Designing a nanobody against a PEP-CTERM protein

The starting design is a 114-residue nanobody, modelled against a PEP-CTERM protein-sorting domain-containing protein from Rhodocyclales. Every structure and binding outcome here is computed, and none comes from a laboratory measurement.

The target sequence: MNTDAKPQRFLLPMLAGLGLMVTSLSASAANDYFLKFDGIDGSSTVKGHEKAIEFDSFNWGISITRPQGGSGAGKPVFSDFFWTQDPVDASVGGLTSALWNSQSIATAIVDFTTQVGGGASQTYFRLSFENVFITSLDYSASNGSFVNLAGAFAYDKVTLDYWSQDKSGKFVKTSTASYDLAKGEGSVPAVAALFAQGLAGPQIAVVPEPESYAMFLAGLGLLGAVARRRGGVNAV

The starting nanobody: QVQLVESGGGLVQAEGSLRLSCLVSGDVSDVVFMGWYRQAPGKQREFVARIFRNGKIDYADSVRGRFTISKDNSKKTLYLQMGSLQPEDTAVYYCRLVAGGQYWGQGTQVTVSS

Numbering runs sequentially along each chain, without an antibody scheme. The nanobody's CDR1 and CDR2 loops sit against target S102, F133 and T135, while CDR3 lies along target V77 to D80 and reaches Y155 and D156. The framework joins in, with binder Y37, Q44, R45 and W104 meeting the target loop from L181 to E185. Each variant is built on the best design so far and compared with it.

What does N54->S do in CDR2? It is predicted to be severely damaging. Binder N54 hydrogen bonds to target S102 and the backbone of W100, whereas the variant has no reliable placement. Serine is polar too, but probably too short to bridge both partners.

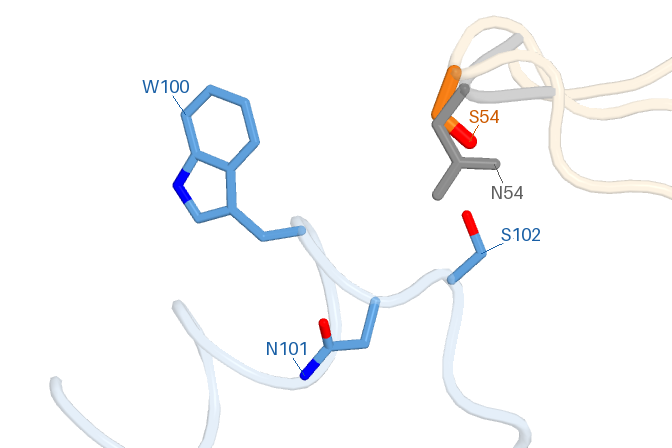
N54->S near target W100, N101 and S102, with the old side chain gray, the new one orange and target residues blue. Throughout, dashed lines are the polar contacts of just the one model drawn; the text goes by what most predictions agree on, which may be fewer bonds.

How does F52->Y fare in the same loop? The variant is predicted to bind far worse. Binder F52 rests against target S102 and F133, and with tyrosine the complex becomes uncertain. The only addition is a hydroxyl, which may lack room or a hydrogen-bonding partner.

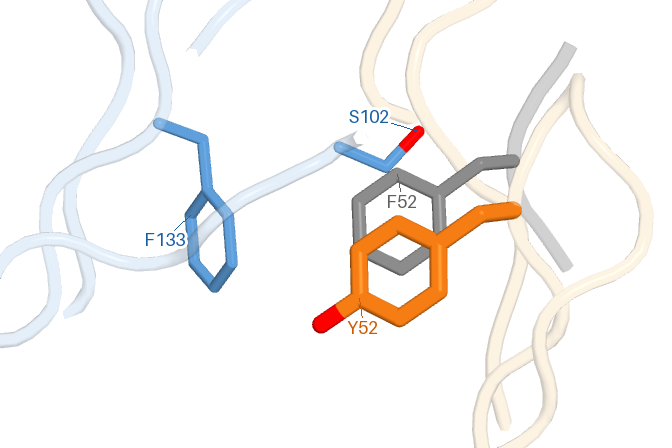
F52->Y beside target S102 and F133.

What about F33->Y in CDR1 together with G101->A in CDR3? The pair is predicted to be advantageous, and both replacements carry forward. Binder F33 packs against target F133, while Y33 only grazes F133 and D156. A101 brushes target F78, S79 and D80 as glycine does, and adds a faint touch on V77. These contacts do not explain the gain, and neither replacement can be credited alone.

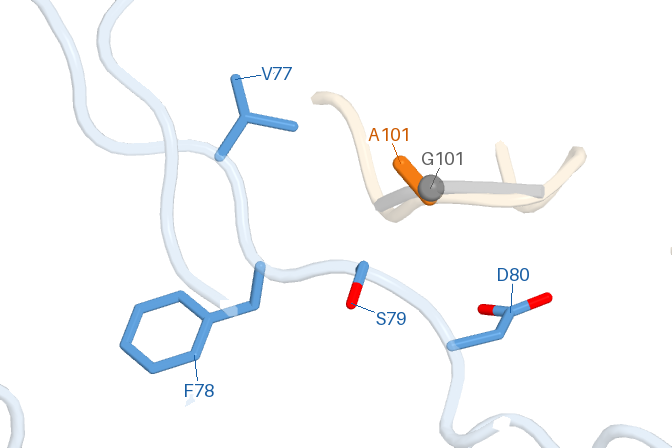
G101->A alongside target V77, F78, S79 and D80.

What happens with R50->N in CDR2 and Q102->W in CDR3? Together they are predicted to be highly damaging, and no dependable binding arrangement emerges. Binder R50 lies against target F133, while Q102 pairs backbones with F78 and leans on L181. Asparagine may fall short or tryptophan may crowd its site, but the two effects cannot be separated.

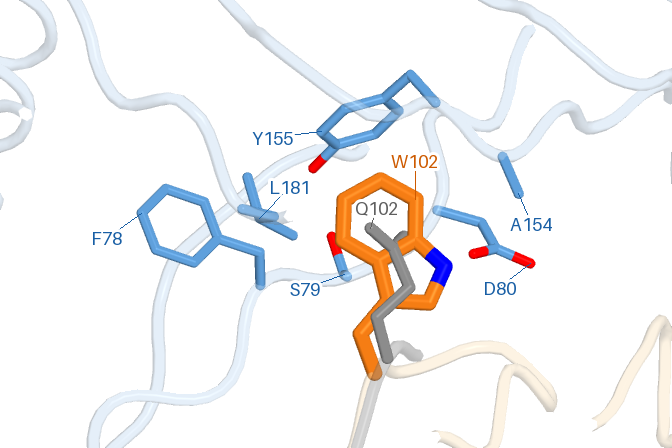
Q102->W laid onto the earlier pose, among target F78, S79, D80, A154, Y155 and L181.

How does the design respond to R53->H in CDR2 with R96->Y in CDR3? It is predicted to bind much worse, and its position becomes unclear. In the best design so far, binder R53 only skims target T135, but R96 forms a salt bridge with D156 and a hydrogen bond to the Y155 backbone. Tyrosine cannot supply that charge, making it the likelier culprit, though this variant does not isolate it.

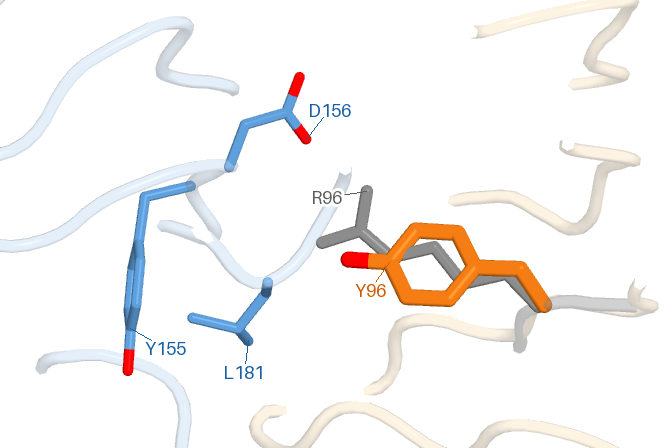
R96->Y overlaid on the earlier pose, with target Y155, D156 and L181.

What comes of A101->L in CDR3? This replacement is predicted to be very damaging. Leucine turns alanine's light touches into packing against target V77 and S79. Elsewhere, binder R45 gains a backbone hydrogen bond with target K183, while binder W104 loses one to K75. The bulkier side chain may shift how the nanobody sits, so closer local packing need not help the whole interface.

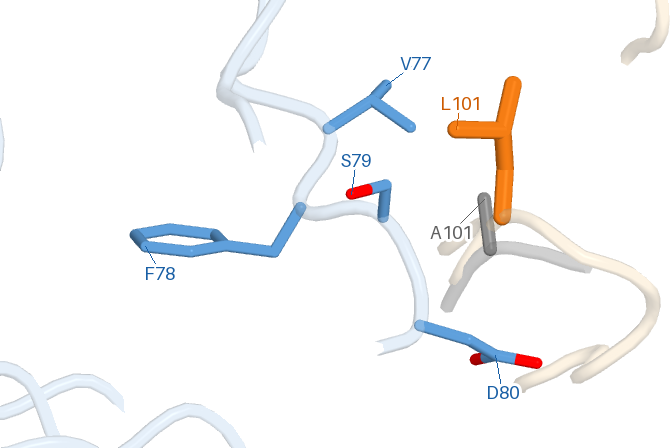
A101->L next to target V77, F78, S79 and D80.

Where does K56->S in CDR2 lead? The variant is predicted to bind worse. Binder K56 hydrogen bonds to the backbone of target S102, which serine scarcely reaches. Lysine's length seems to be what delivers a donor to that spot.

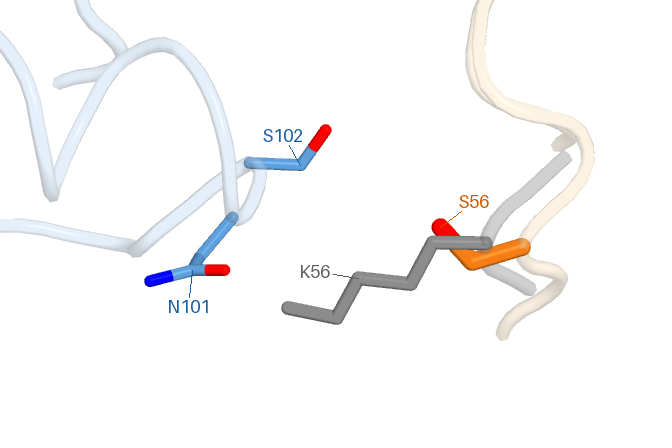
K56->S near target N101 and S102.

What is the effect of Y33->K in CDR1? Predicted binding is far worse, with no trustworthy placement. Binder Y33 touches target F133 and D156 only lightly, so lost contacts explain little. The ring may help support neighboring binder side chains, a job that flexible, charged lysine would do poorly.

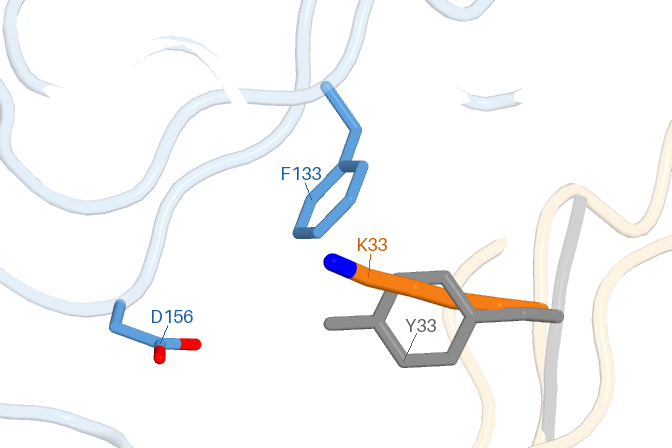
Y33->K laid onto the earlier pose, beside target F133 and D156.

How does Q102->K play out in CDR3? It is predicted to be strongly damaging. Binder Q102 pairs backbones with target F78 and rests on L181, but the lysine variant finds no convincing fit. Although target D80 and D156 are nearby, a full positive charge may be costly in this partly hydrophobic site.

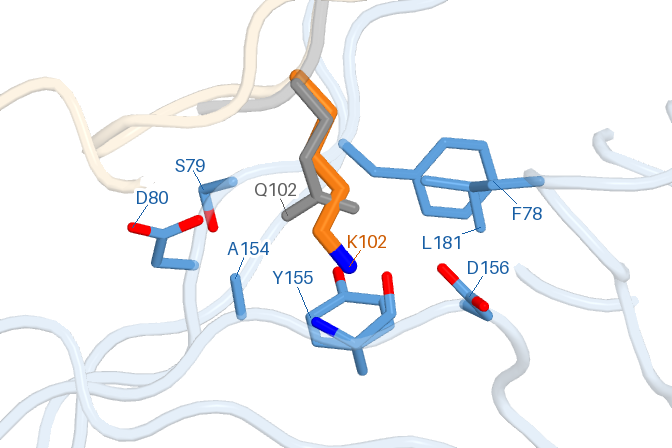
Q102->K overlaid on the earlier pose, with target F78, S79, D80, A154, Y155, D156 and L181.

What does Q102->H do at that position? The variant is predicted to bind better and becomes the best design so far. Histidine keeps glutamine's backbone pairing with target F78 and its contact with L181. It also packs against F78, A154 and Y155 and hydrogen bonds to D80. A compact ring with polar nitrogens appears to suit both the hydrophobic surfaces and the acid beside them.

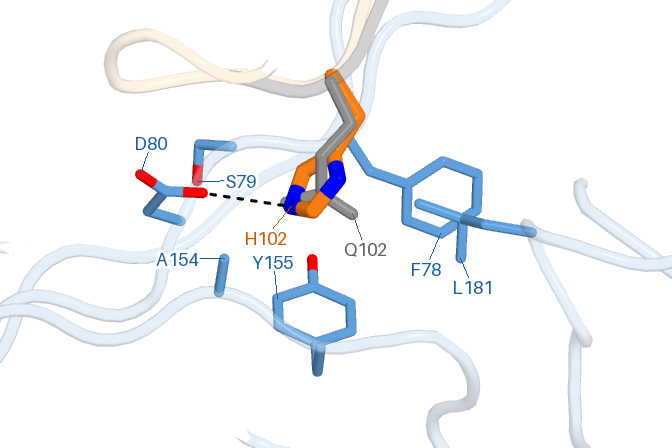
Q102->H among target F78, S79, D80, A154, Y155 and L181.

And V32->F in CDR1? This is predicted to be advantageous, so F32 is kept. Binder V32 packs only against target T135, whereas phenylalanine spreads across F133, I134 and T135. The broad ring probably helps by covering more of this largely hydrophobic stretch of strand.

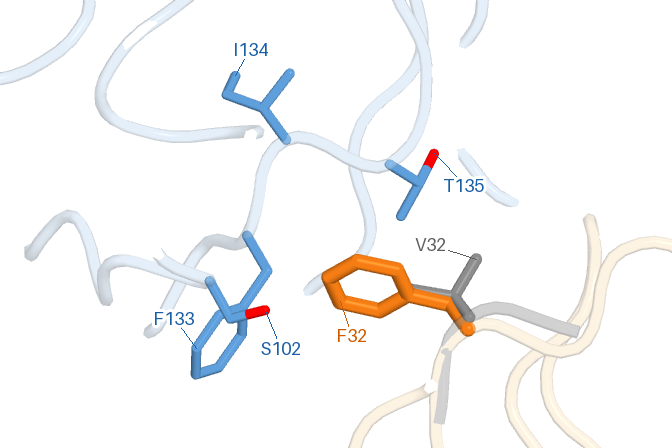
V32->F near target S102, F133, I134 and T135.

What follows from R96->G in CDR3? The nanobody is predicted to bind far worse and has no well-defined position. Glycine removes the side chain that links to target D156 and the Y155 backbone, and it may also loosen the base of the loop. Together with the earlier tyrosine variant, this suggests that binder R96 is an anchor.

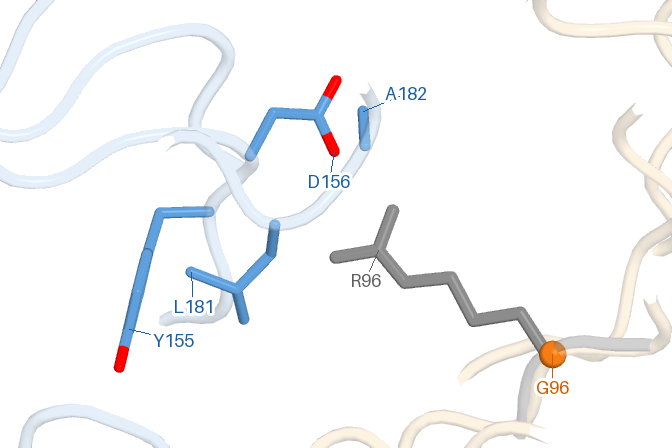
R96->G laid onto the earlier pose, with target Y155, D156, L181 and A182.

How do R50->L and F52->Y fare together in CDR2? The combination is predicted to be severely damaging, leaving the docking uncertain. Both original binder residues press on target F133, and F52 also meets S102. Since F52->Y alone causes a large predicted loss in the starting design, this result says little about leucine.

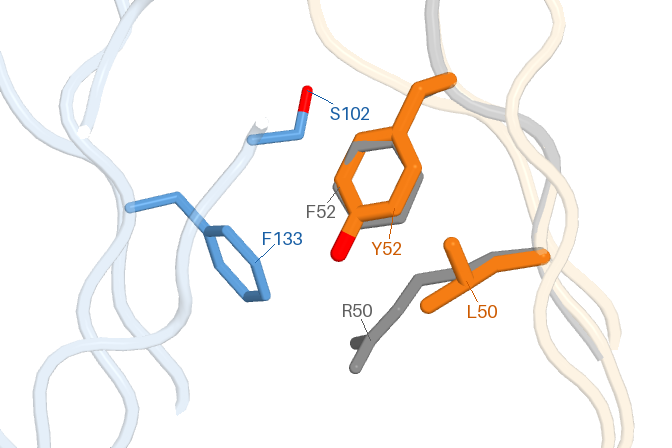
R50->L and F52->Y overlaid on the earlier pose, beside target S102 and F133.

What about H102->L in CDR3? Predicted binding becomes much worse, and no credible complex forms. Leucine is hydrophobic, like much of the site around target F78, A154 and L181, but it lacks histidine's flat ring and cannot make its hydrogen bond to D80. Shape and polarity both seem to matter.

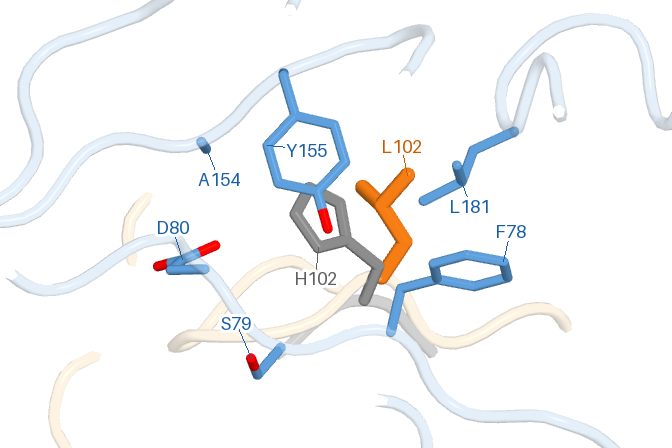
H102->L laid onto the earlier pose, among target F78, S79, D80, A154, Y155 and L181.

What happens when R50->T in CDR2 accompanies V98->I in CDR3? The pair is predicted to be tolerated, with about the same binding, and is not carried forward. Threonine gives up arginine's packing on target F133 and makes no lasting contact of its own. Binder V98 grazes target D80 and A154, while the larger isoleucine packs against A154. A loss and a gain may cancel, or both may matter little.

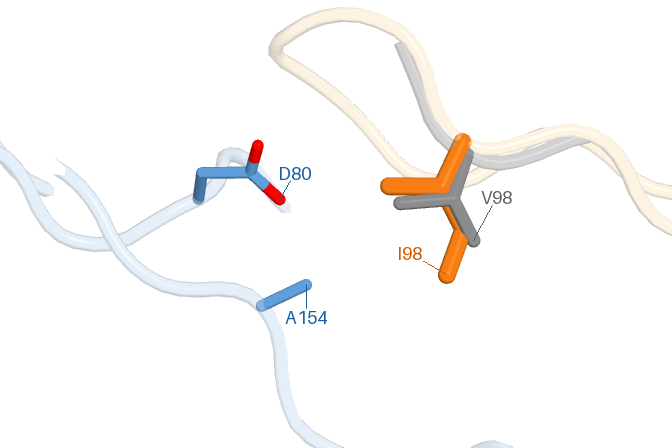
V98->I near target D80 and A154.

How does F52->H turn out in CDR2? It is predicted to bind worse. Histidine still packs against target S102 and F133, and binder Y33 now packs on F133 too, so the contacts offer no clear explanation. Histidine and tyrosine are both more polar than phenylalanine, which hints that this spot prefers a nonpolar ring.

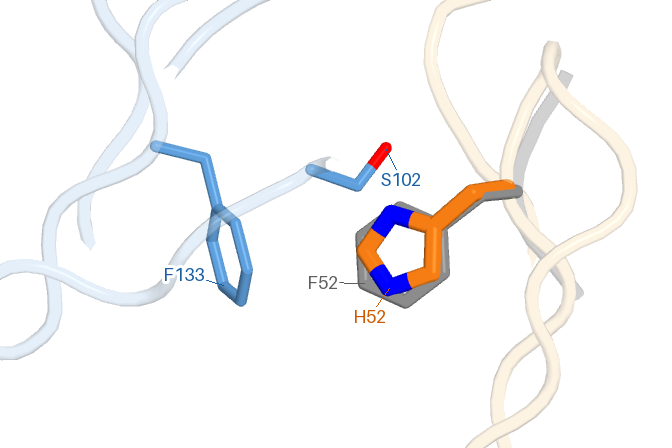
F52->H beside target S102 and F133.

What do N54->H in CDR2 and H102->M in CDR3 do together? They are predicted to be highly damaging, with no reliable placement. Histidine may not reproduce binder N54's hydrogen bonds to target W100 and S102, and methionine lacks the ring and donor that H102 offers to F78 and D80. Either replacement could be responsible.

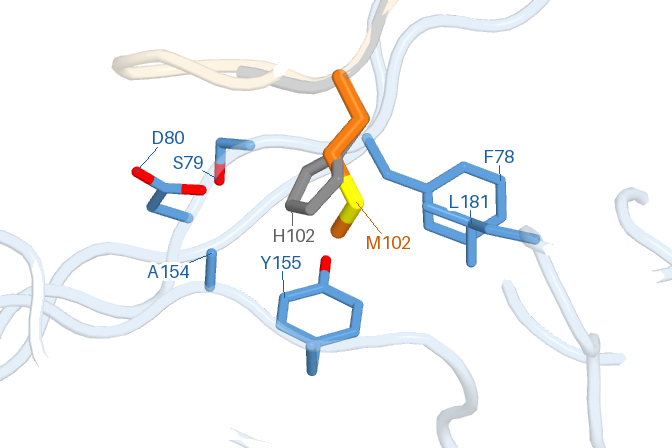
H102->M overlaid on the earlier pose, with target F78, S79, D80, A154, Y155 and L181.

The best design overall carries V32->F, F33->Y, G101->A and Q102->H. It is predicted to bind far better than the start, and its interface is modelled with confidence.

Its sequence: QVQLVESGGGLVQAEGSLRLSCLVSGDVSDVFYMGWYRQAPGKQREFVARIFRNGKIDYADSVRGRFTISKDNSKKTLYLQMGSLQPEDTAVYYCRLVAGAHYWGQGTQVTVSS

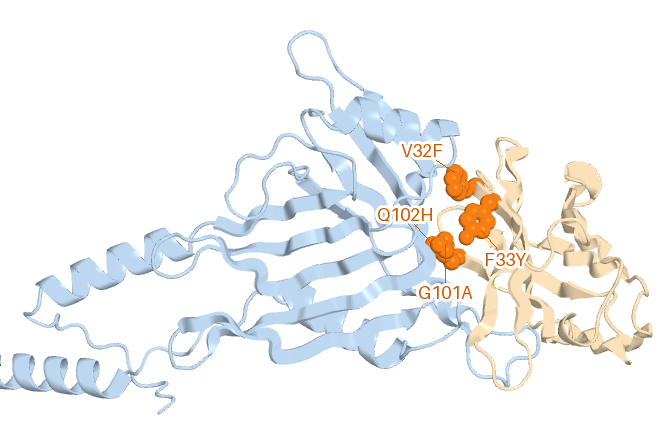
The final complex, with the target pale blue, the binder pale orange and side chains that differ from the start as orange spheres.

Around target F133, the predictions favor nonpolar rings: phenylalanine at binder position 32, extending over I134 and T135, and phenylalanine at 52. They also favor polar side chains with the reach to meet specific partners, namely asparagine at binder 54 for target W100 and S102, lysine at 56 for the S102 backbone, and arginine at 96 for Y155 and D156. At binder 102, histidine does best among the residues tried, combining packing with a hydrogen bond to target D80. Tyrosine at 33 and alanine at 101 are favored as a pair, while arginine at 50 appears replaceable, at least by threonine alongside I98. The framework contacts with target L181 to E185 persist but are not tested.

The predictions argue against shortening binder 54 or 56 to serine, removing the arginine at 96, placing a more polar ring at 52, or enlarging 101 to leucine. They also disfavor lysine at 33 or 102 and leucine at 102, where charge or hydrophobicity alone seems a poor substitute for a ring that fits.